Student: The target is an HTH cro/C1-type domain-containing protein from Bdellovibrio: MRITGASQLAEEVRKIRKEQGITSEKLGQYADLSRYAVLNFENQKSDIKLSTLLKILKLCNIEIYIKVKSK

The starting antibody Fv, numbered sequentially along each chain, is: VH: QVQLVESGPEMRKPGESLKISCKTSGYSFTDYAIAWVRQLPGKGLQWMGIIDPELNIKRYHPSVQGHVTMSTDSSLTTAYLQWSSLKASDTGIYYCARNLLPYSLGSSFESWGQGTLVTVSS VL: DIQLTQSPDSLAVSLGERATINCKSSQSVLNKRNQKNYLAWYQHKSGQPPKLLFFWASTRASGVSDRFSGSGSGTDFTLTIDNLQAEDVALYYCQHYFVLEPNFGQGTKLEIK

The two are predicted to dock like this:
């Protein structure tokens, strides 16, 4: 999937989390976040550290790839 | 060859501390999470928790939350399970197990340690 | 929380016959994005670590005899052992890994009749 911005990424993470039956409370417990911090990220009401994002992605079984555009 | 070798049997009294180890070899340590699974006397297998050495993600089953601590040492390719104060009800066999799939926290377990017998009695 | 209930709790089967063990989950363990059931089966003999038999419900792990088969989808799963041998006497567990907290069934004891 091509990611075009932070809000799109956050929305996709929320969808994937819910599809896997992972509550915001449980995701928070594993990532050392409150459930409100998870919800604020998903609604893009706050920034998060890159390290926190990587934990959330791993907990949701999401891999990201970097692709350099071709000429 | 993937191998998980646990520390030897332990005997302790209630209130004593204990740290057991799970030495791994044959794979890239940070690529796979390590779970701890126990069997108490007369009981089935119980998942205790999982630790991810890459991102230091730790999750404990509610029944052991606050009672045990999981940790890793990537330079020694070793996972640890630790009690600050043992109870008689901690008597059982403790297995470490590696996730089947790399870069994941939720999988089955193909590679297991041989088990560490922990006996806690007055 | 996903609960796994195995049936029966124990069974006795004659040598050479078929043993059937069922596992029912309280919620579907089917991942709709990849169409895989996040369910595993283990054999556990006294004095040994658990041995993985199947993952993704029906994918055979390395070194597991063709006499064993795993089947089912969603909430209902079956482990079948054909041509039962004396070495198959063990406890058998199903395990889900669909959510972040894996859970085991209560176990099924298999004996020779």
């Amino acid at each position: 999937m091509r990611i075009t911005g932070a809000s799109q990424l956050a929305e996709e993470v929320r969808k994937i989390r819910k599809e896997q039956g992972i509550t915001s409370e449980k995701l928070g417990q594993y990532a050392d976040l409150s459930r409100y911090a998870v919800l604020n990220f998903e609604n893009q009401k706050s920034d998060i550290k890159l390290s926190t994002l990587l934990k959330i992605l791993k907990l949701c079984n999401i891999e990201i790839y970097i692709k350099v555009k071709s000429k | 060859q993937v191998q998980l070798v646990e520390s030897g049997p332990e005997m302790r009294k209630p209130g004593e501390s204990l740290k057991i180890s799970c030495k791994t070899s044959g794979y890239s340590f940070t690529d796979y999470a390590i779970a701890w699974v126990r069997q108490l006397p007369g009981k089935g297998l119980q998942w205790m928790g999982i630790i991810d050495p890459e991102l230091n993600i730790k999750r404990y089953h509610p029944s052991v939350q606050g009672h045990v601590t999981m940790s890793t040492d990537s330079s020694l390719t070793t996972a640890y399970l630790q009690w600050s104060s043992l109870k008689a009800s901690d008597t059982g066999i403790y297995y470490c197990a590696r996730n089947l799939l790399p870069y994941s926290l939720g999988s089955s377990f193909e590679s297991w340690g041989q088990g560490t017998l922990v006996t806690v009695s007055s | 929380d996903i609960q796994l209930t195995q049936s029966p709790d124990s069974l006795a089967v004659s040598l050479g016959e078929r043993a059937t063990i069922n596992c029912k989950s309280s919620q579907s363990v089917l991942n709709k994005r990849n169409q895989k059931n996040y369910l595993a089966w283990y054999q556990h003999k006294s004095g040994q670590p658990p041995k993985l038999l199947f993952f993704w419900a029906s994918t055979r792990a390395s070194g597991v005899s063709d006499r064993f088969s795993g089947s089912g989808s969603g909430t209902d799963f079956t482990l079948t052992i054909d041509n039962l041998q004396a070495e198959d006497v063990a406890l058998y567990y199903c395990q889900h890994y669909f959510v972040l907290e894996p859970n085991f069934g209560q176990g099924t004891k298999l004996e020779i009749k």

Tutor: Every structure and binding outcome here comes from computation, not measurement.

Student: VH Ile57 in CDR-H2 rests against target Lys55, Lys58 and Leu59. With valine in its place, would binding suffer?

Tutor: Yes, predicted binding suffers. Valine keeps Lys55 and Leu59 but loses Lys58, probably because it is one carbon smaller. The starting design remains the current lead.

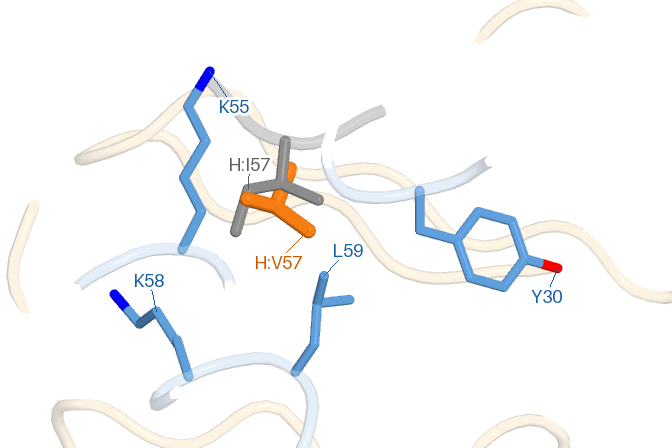
Valine in place of VH Ile57 near target Lys55, Lys58 and Leu59, with old side chains gray, new ones orange and target residues blue. Here and below, any dashes link polar atoms that lie close in one sampled model; only those that persist from model to model count as bonds in the text.

Student: VH Gly106 in CDR-H3 has no stable contact, VL Arg33 pairs with target Glu12 and Glu19 and touches Ile16, and VL Val99 grazes target Gln20. What do phenylalanine, leucine and asparagine, respectively, do to binding?

Tutor: They strengthen predicted binding, and this mutant becomes the current lead. Phe106 reaches target Gln20, Ile22, Leu59, Cys60 and Asn61. Leu33 lies against target Ile16 and Glu19, Asn99 still grazes Gln20, and VL Tyr38 gains a hydrogen bond to target Asn61. New packing may outweigh the lost salt bridges, though no mutation is isolated.

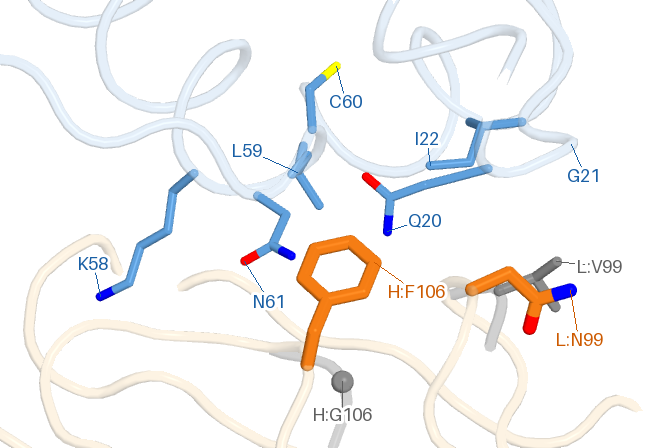
Phenylalanine at VH 106 and asparagine at VL 99, with target Gln20, Ile22, Leu59 and Asn61.

Student: VH Arg59 touches target Tyr30, VL Leu30 brushes target Glu19, and VL Leu33 meets Ile16 and Glu19. Does a mutant with tyrosine in place of Arg59 and isoleucine in place of both leucines bind more tightly?

Tutor: No; modelled binding is weaker. Tyr59 adds a hydrogen bond to target Lys26, but neither isoleucine holds Glu19, and VL Phe98 loses target Gln20. Those losses may outweigh the gain.

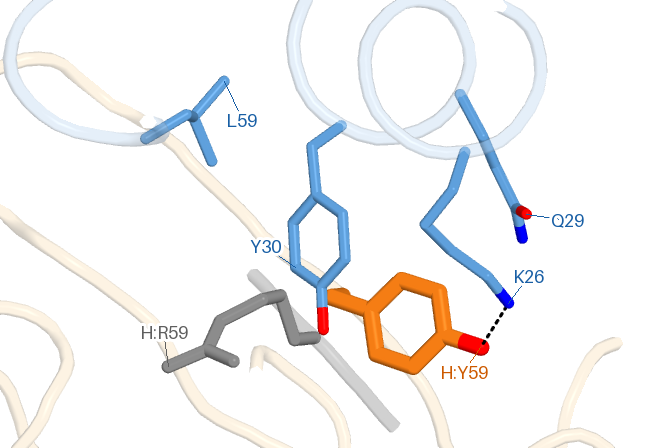
Tyrosine in place of VH Arg59, with target Lys26 and Tyr30.

Student: VH Glu54 pairs with target Lys58, VH Ile57 touches target Lys55 and Leu59, and VL Phe98 covers target Gln20. Suppose they become aspartate, glycine and arginine, respectively. What happens?

Tutor: Binding is expected to weaken. Asp54 keeps the salt bridge, and Arg98 bonds to target Glu19 and Gln20, but Gly57 loses its contacts. As with valine, less bulk at VH 57 may hurt.

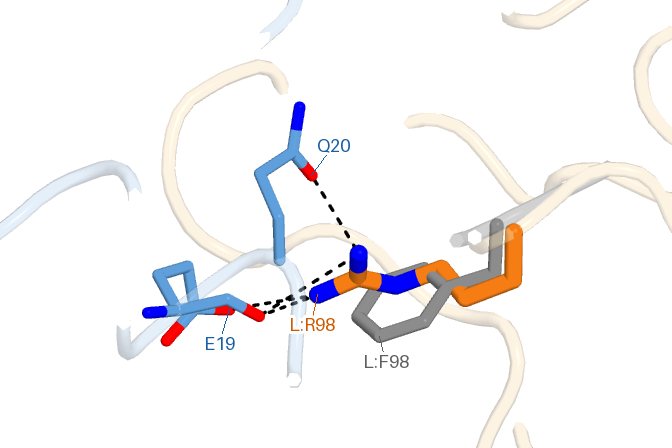
Arginine in place of VL Phe98, with target Glu19 and Gln20.

Student: In VL, Tyr38 bonds to target Asn61, Phe98 covers target Gln20, and Leu100 meets target Ile22, Tyr30 and Leu59. With threonine, arginine and methionine there, respectively, would binding suffer?

Tutor: Yes, it is predicted to. Arg98 again pairs with target Glu19, but Thr38 loses Asn61 and Met100 loses Leu59. Branched leucine may fill that hydrophobic patch better.

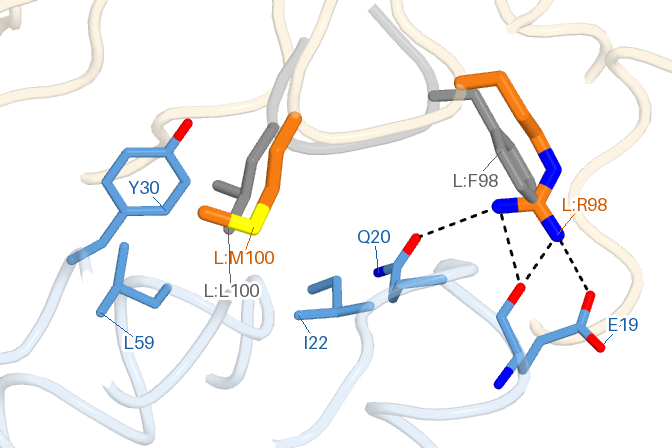
Methionine at VL 100 and arginine at VL 98, with target Glu19, Gln20, Ile22, Tyr30 and Leu59.

Student: VL Asn34 in CDR-L1 makes no lasting contact. What does tyrosine in its place do?

Tutor: It weakens computed binding. Tyr34 bonds to the backbone of target Asn61, but VH Phe106 loses target Ile22 and VL Phe98 loses target Gln20. In this lead, the ring may disturb neighbouring packing.

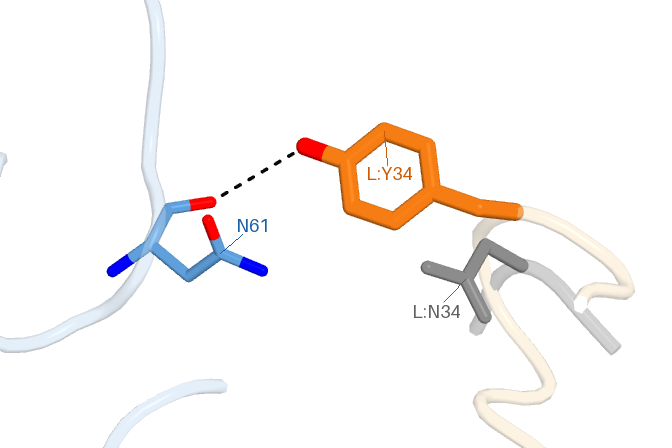
Tyrosine in place of VL Asn34, with target Asn61.

Student: VL Lys32 makes a backbone hydrogen bond to target Glu19, and VL Leu33 touches Ile16 and Glu19. With tyrosine in place of Lys32 and threonine in place of Leu33, is binding tighter?

Tutor: No; the prediction is weaker. Neither newcomer keeps a stable contact, so CDR-L1 seems to lose its hold on that target helix.

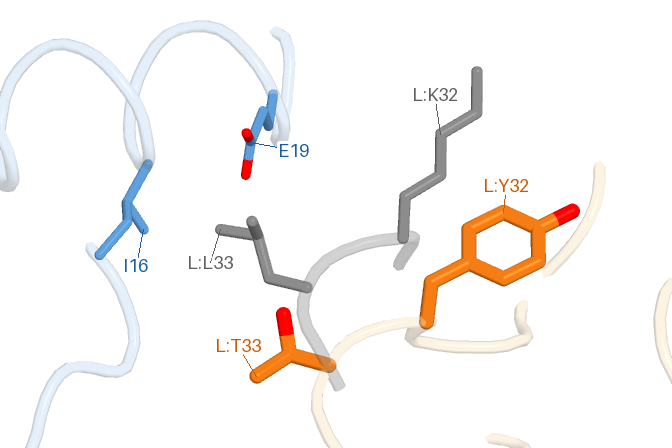
Tyrosine at VL 32 and threonine at VL 33, with target Ile16 and Glu19.

Student: VH Leu105 sits against target Lys58 and Leu59, while VL Pro102 has no regular partner. Suppose both become isoleucine?

Tutor: Predicted binding improves, giving a new current lead. Ile105 keeps the same partners, and Ile102 has none. VH Ile57 and Phe106 gain target Tyr30, though Phe106 leaves Ile22, Leu59 and Cys60. The loops may settle differently, but the contacts offer no clear explanation.

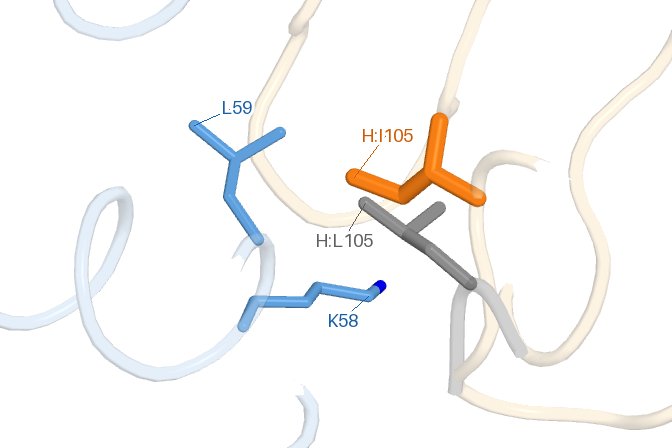
Isoleucine in place of VH Leu105, with target Lys58 and Leu59.

Student: VL Leu33 now touches target Glu19 and Gln20 and shares a backbone hydrogen bond with Glu19. Would binding suffer with proline in its place?

Tutor: Yes, the predicted loss is large. Proline touches both residues but lacks an amide hydrogen to donate. The backbone bonds from VL 33 and Lys32 to Glu19 both disappear, which probably explains the drop.

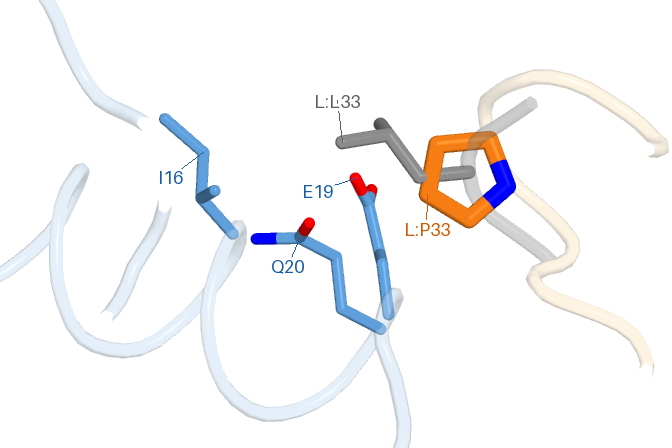
Proline in place of VL Leu33, with target Ile16, Glu19 and Gln20.

Student: VH Arg59 touches target Tyr30, and VH Tyr103 grazes target Lys58 and Glu63. VL Leu100 nestles among target Ile22, Lys26, Leu27, Tyr30 and Leu59, with a backbone bond to Tyr30. What do serine, aspartate and proline, respectively, do?

Tutor: They weaken predicted binding sharply, and the complex can no longer be modelled reliably. Losing the deeply engaged Leu100 is a plausible cause, but the other mutations may contribute.

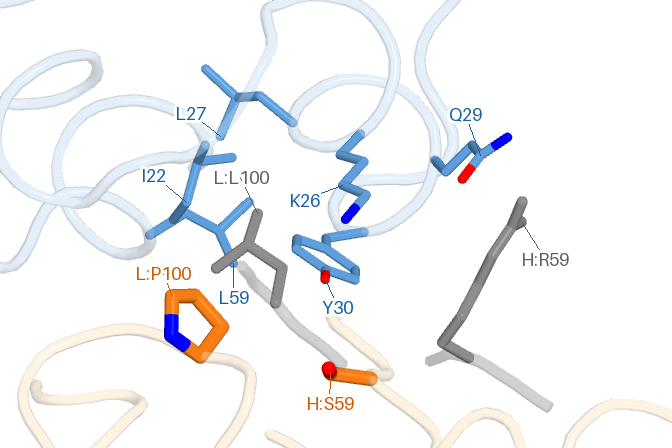
Proline at VL 100 and serine at VH 59, with target Ile22, Lys26, Tyr30 and Leu59.

Student: VH Ser104 bonds to target Asn61, and VH Phe106 touches target Tyr30. Does a mutant with arginine in place of Ser104 and tyrosine in place of Phe106 bind more tightly?

Tutor: No, predicted binding is essentially unchanged, so the current lead stays. Arg104 only skims Asn61, and Tyr106 skims target Leu59. The serine's bond seems dispensable.

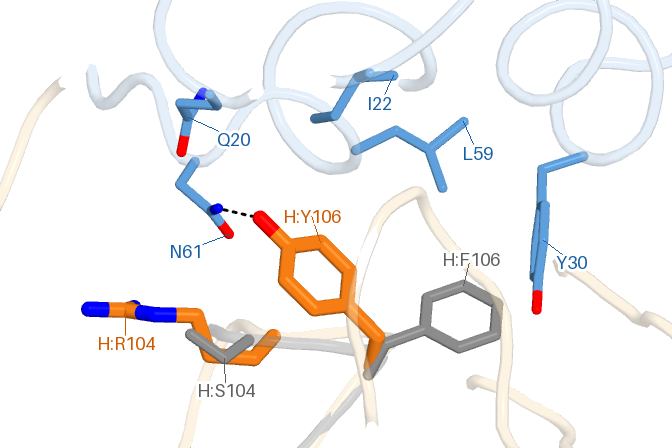
Arginine at VH 104 and tyrosine at VH 106, with target Tyr30, Leu59 and Asn61.

Student: VL Leu33 holds target Glu19 and Gln20, and VL Phe98 covers target Gln20 and Gly21. Suppose they become arginine and isoleucine, respectively?

Tutor: Binding would probably weaken. Arg33 keeps the backbone bond and adds a salt bridge to Glu19, but Ile98 hardly reaches Gln20. Losing the flat ring may be the cost.

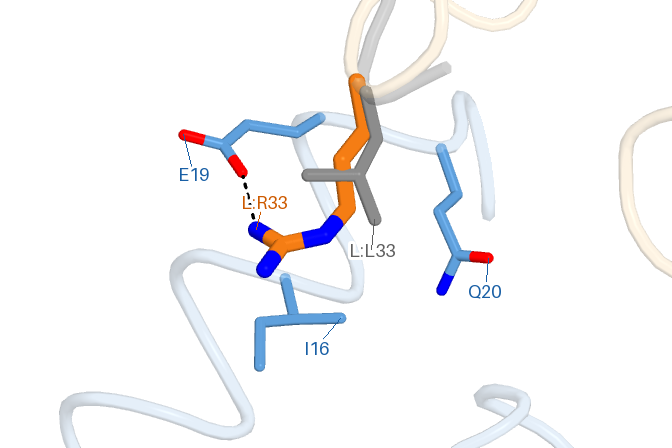
Arginine in place of VL Leu33, with target Ile16, Glu19 and Gln20.

Student: With lysine in place of VH Ser104, which bonds to target Asn61, and leucine in place of VL Phe98, over target Gln20 and Gly21, would binding suffer?

Tutor: Yes, in the prediction. Both new side chains only brush those partners. Since a mutant with Arg104 held steady, the missing phenylalanine is the likelier cause.

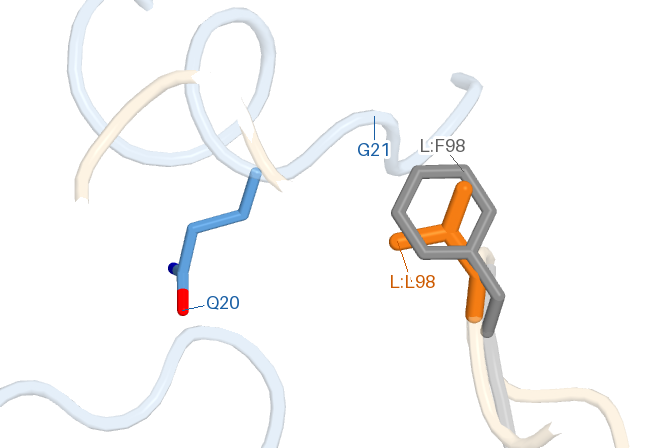
Leucine in place of VL Phe98, with target Gln20 and Gly21.

Student: VL Asn34 still has no stable contact. What does tyrosine in its place do in the current lead?

Tutor: It strengthens predicted binding, and this mutant takes the lead. Tyr34 lightly touches target Gln20 and Asn61, while VL Asn31 gains a hydrogen bond to Gln20. The same mutation hurt before VH Ile105 and VL Ile102 arrived, so its effect appears to depend on the surrounding loops.

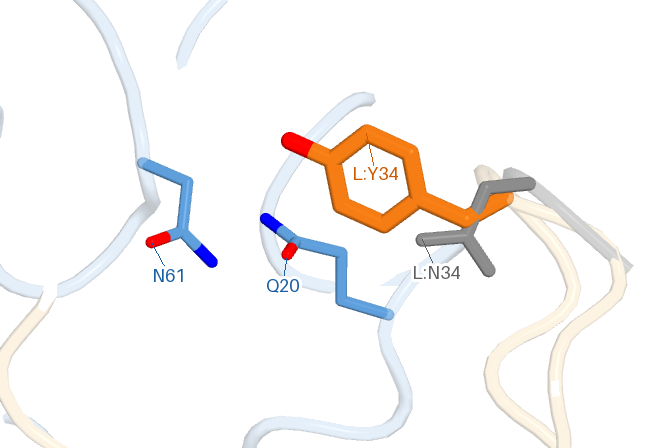
Tyrosine in place of VL Asn34, with target Gln20 and Asn61.

Student: VH Leu55 meets target Leu54, Lys55 and Lys58, VH Asn56 has no partner, and VL Tyr38 grazes target Asn61. With phenylalanine, glycine and phenylalanine, respectively, is binding tighter?

Tutor: No, computed binding is about the same, and the lead stays. Phe55 keeps Leu54 and Lys58, while Gly56 and Phe38 make no stable contact. Either hydrophobic side chain seems to serve at VH 55.

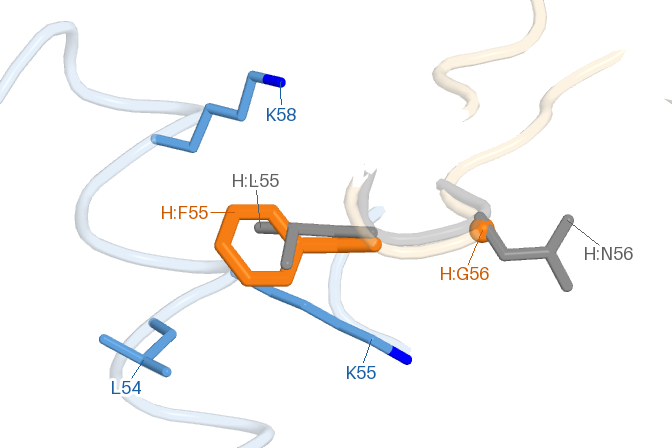
Phenylalanine at VH 55 and glycine at VH 56, with target Leu54, Lys55 and Lys58.

Student: VH Tyr103 skims target Lys58 and Glu63. Suppose glycine takes its place?

Tutor: Little change is predicted, so it is not kept. Gly103 still grazes Lys58, and the ring apparently contributes little.

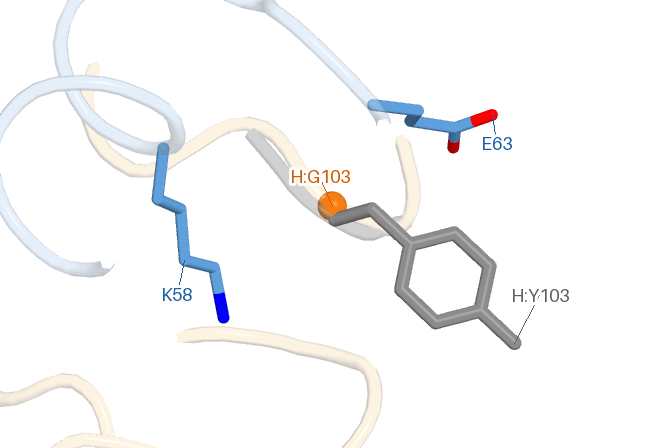
Glycine in place of VH Tyr103, with target Lys58 and Glu63.

Student: Which design is best overall?

Tutor: The one with VH Ile105 and Phe106 and VL Leu33, Tyr34, Asn99 and Ile102. Its interface is confidently modelled, and it is predicted to bind far better than the start: VH: QVQLVESGPEMRKPGESLKISCKTSGYSFTDYAIAWVRQLPGKGLQWMGIIDPELNIKRYHPSVQGHVTMSTDSSLTTAYLQWSSLKASDTGIYYCARNLLPYSIFSSFESWGQGTLVTVSS VL: DIQLTQSPDSLAVSLGERATINCKSSQSVLNKLYQKNYLAWYQHKSGQPPKLLFFWASTRASGVSDRFSGSGSGTDFTLTIDNLQAEDVALYYCQHYFNLEINFGQGTKLEIK

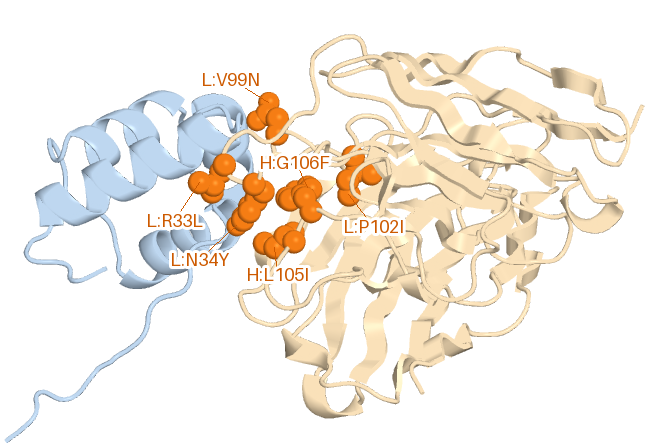
The final complex, with the target pale blue, the binder pale orange and side chains that differ from the start as orange spheres.

Student: What does this target want from a binder?

Tutor: The predictions favor hydrophobic side chains around target Tyr30 and Leu59: leucine at VL 100, isoleucine at VH 57 and 105, and an aromatic ring at VH 106. Acidic residues meet the target's lysines, with VH Asp52 and Glu54 at Lys58, and VL Asp1 and Glu101 at Lys26. Target Glu19 takes backbone bonds from VL 32 and 33, Gln20 and Gly21 suit VL Phe98, and Thr23 bonds with VL Asn99.

The predictions disfavor proline at VL 33 and smaller side chains at VH 57. Replacing VL Phe98 or Leu100 also looks costly, though both are only changed alongside other mutations. Extra polar bonds seem a poor trade when they cost existing packing.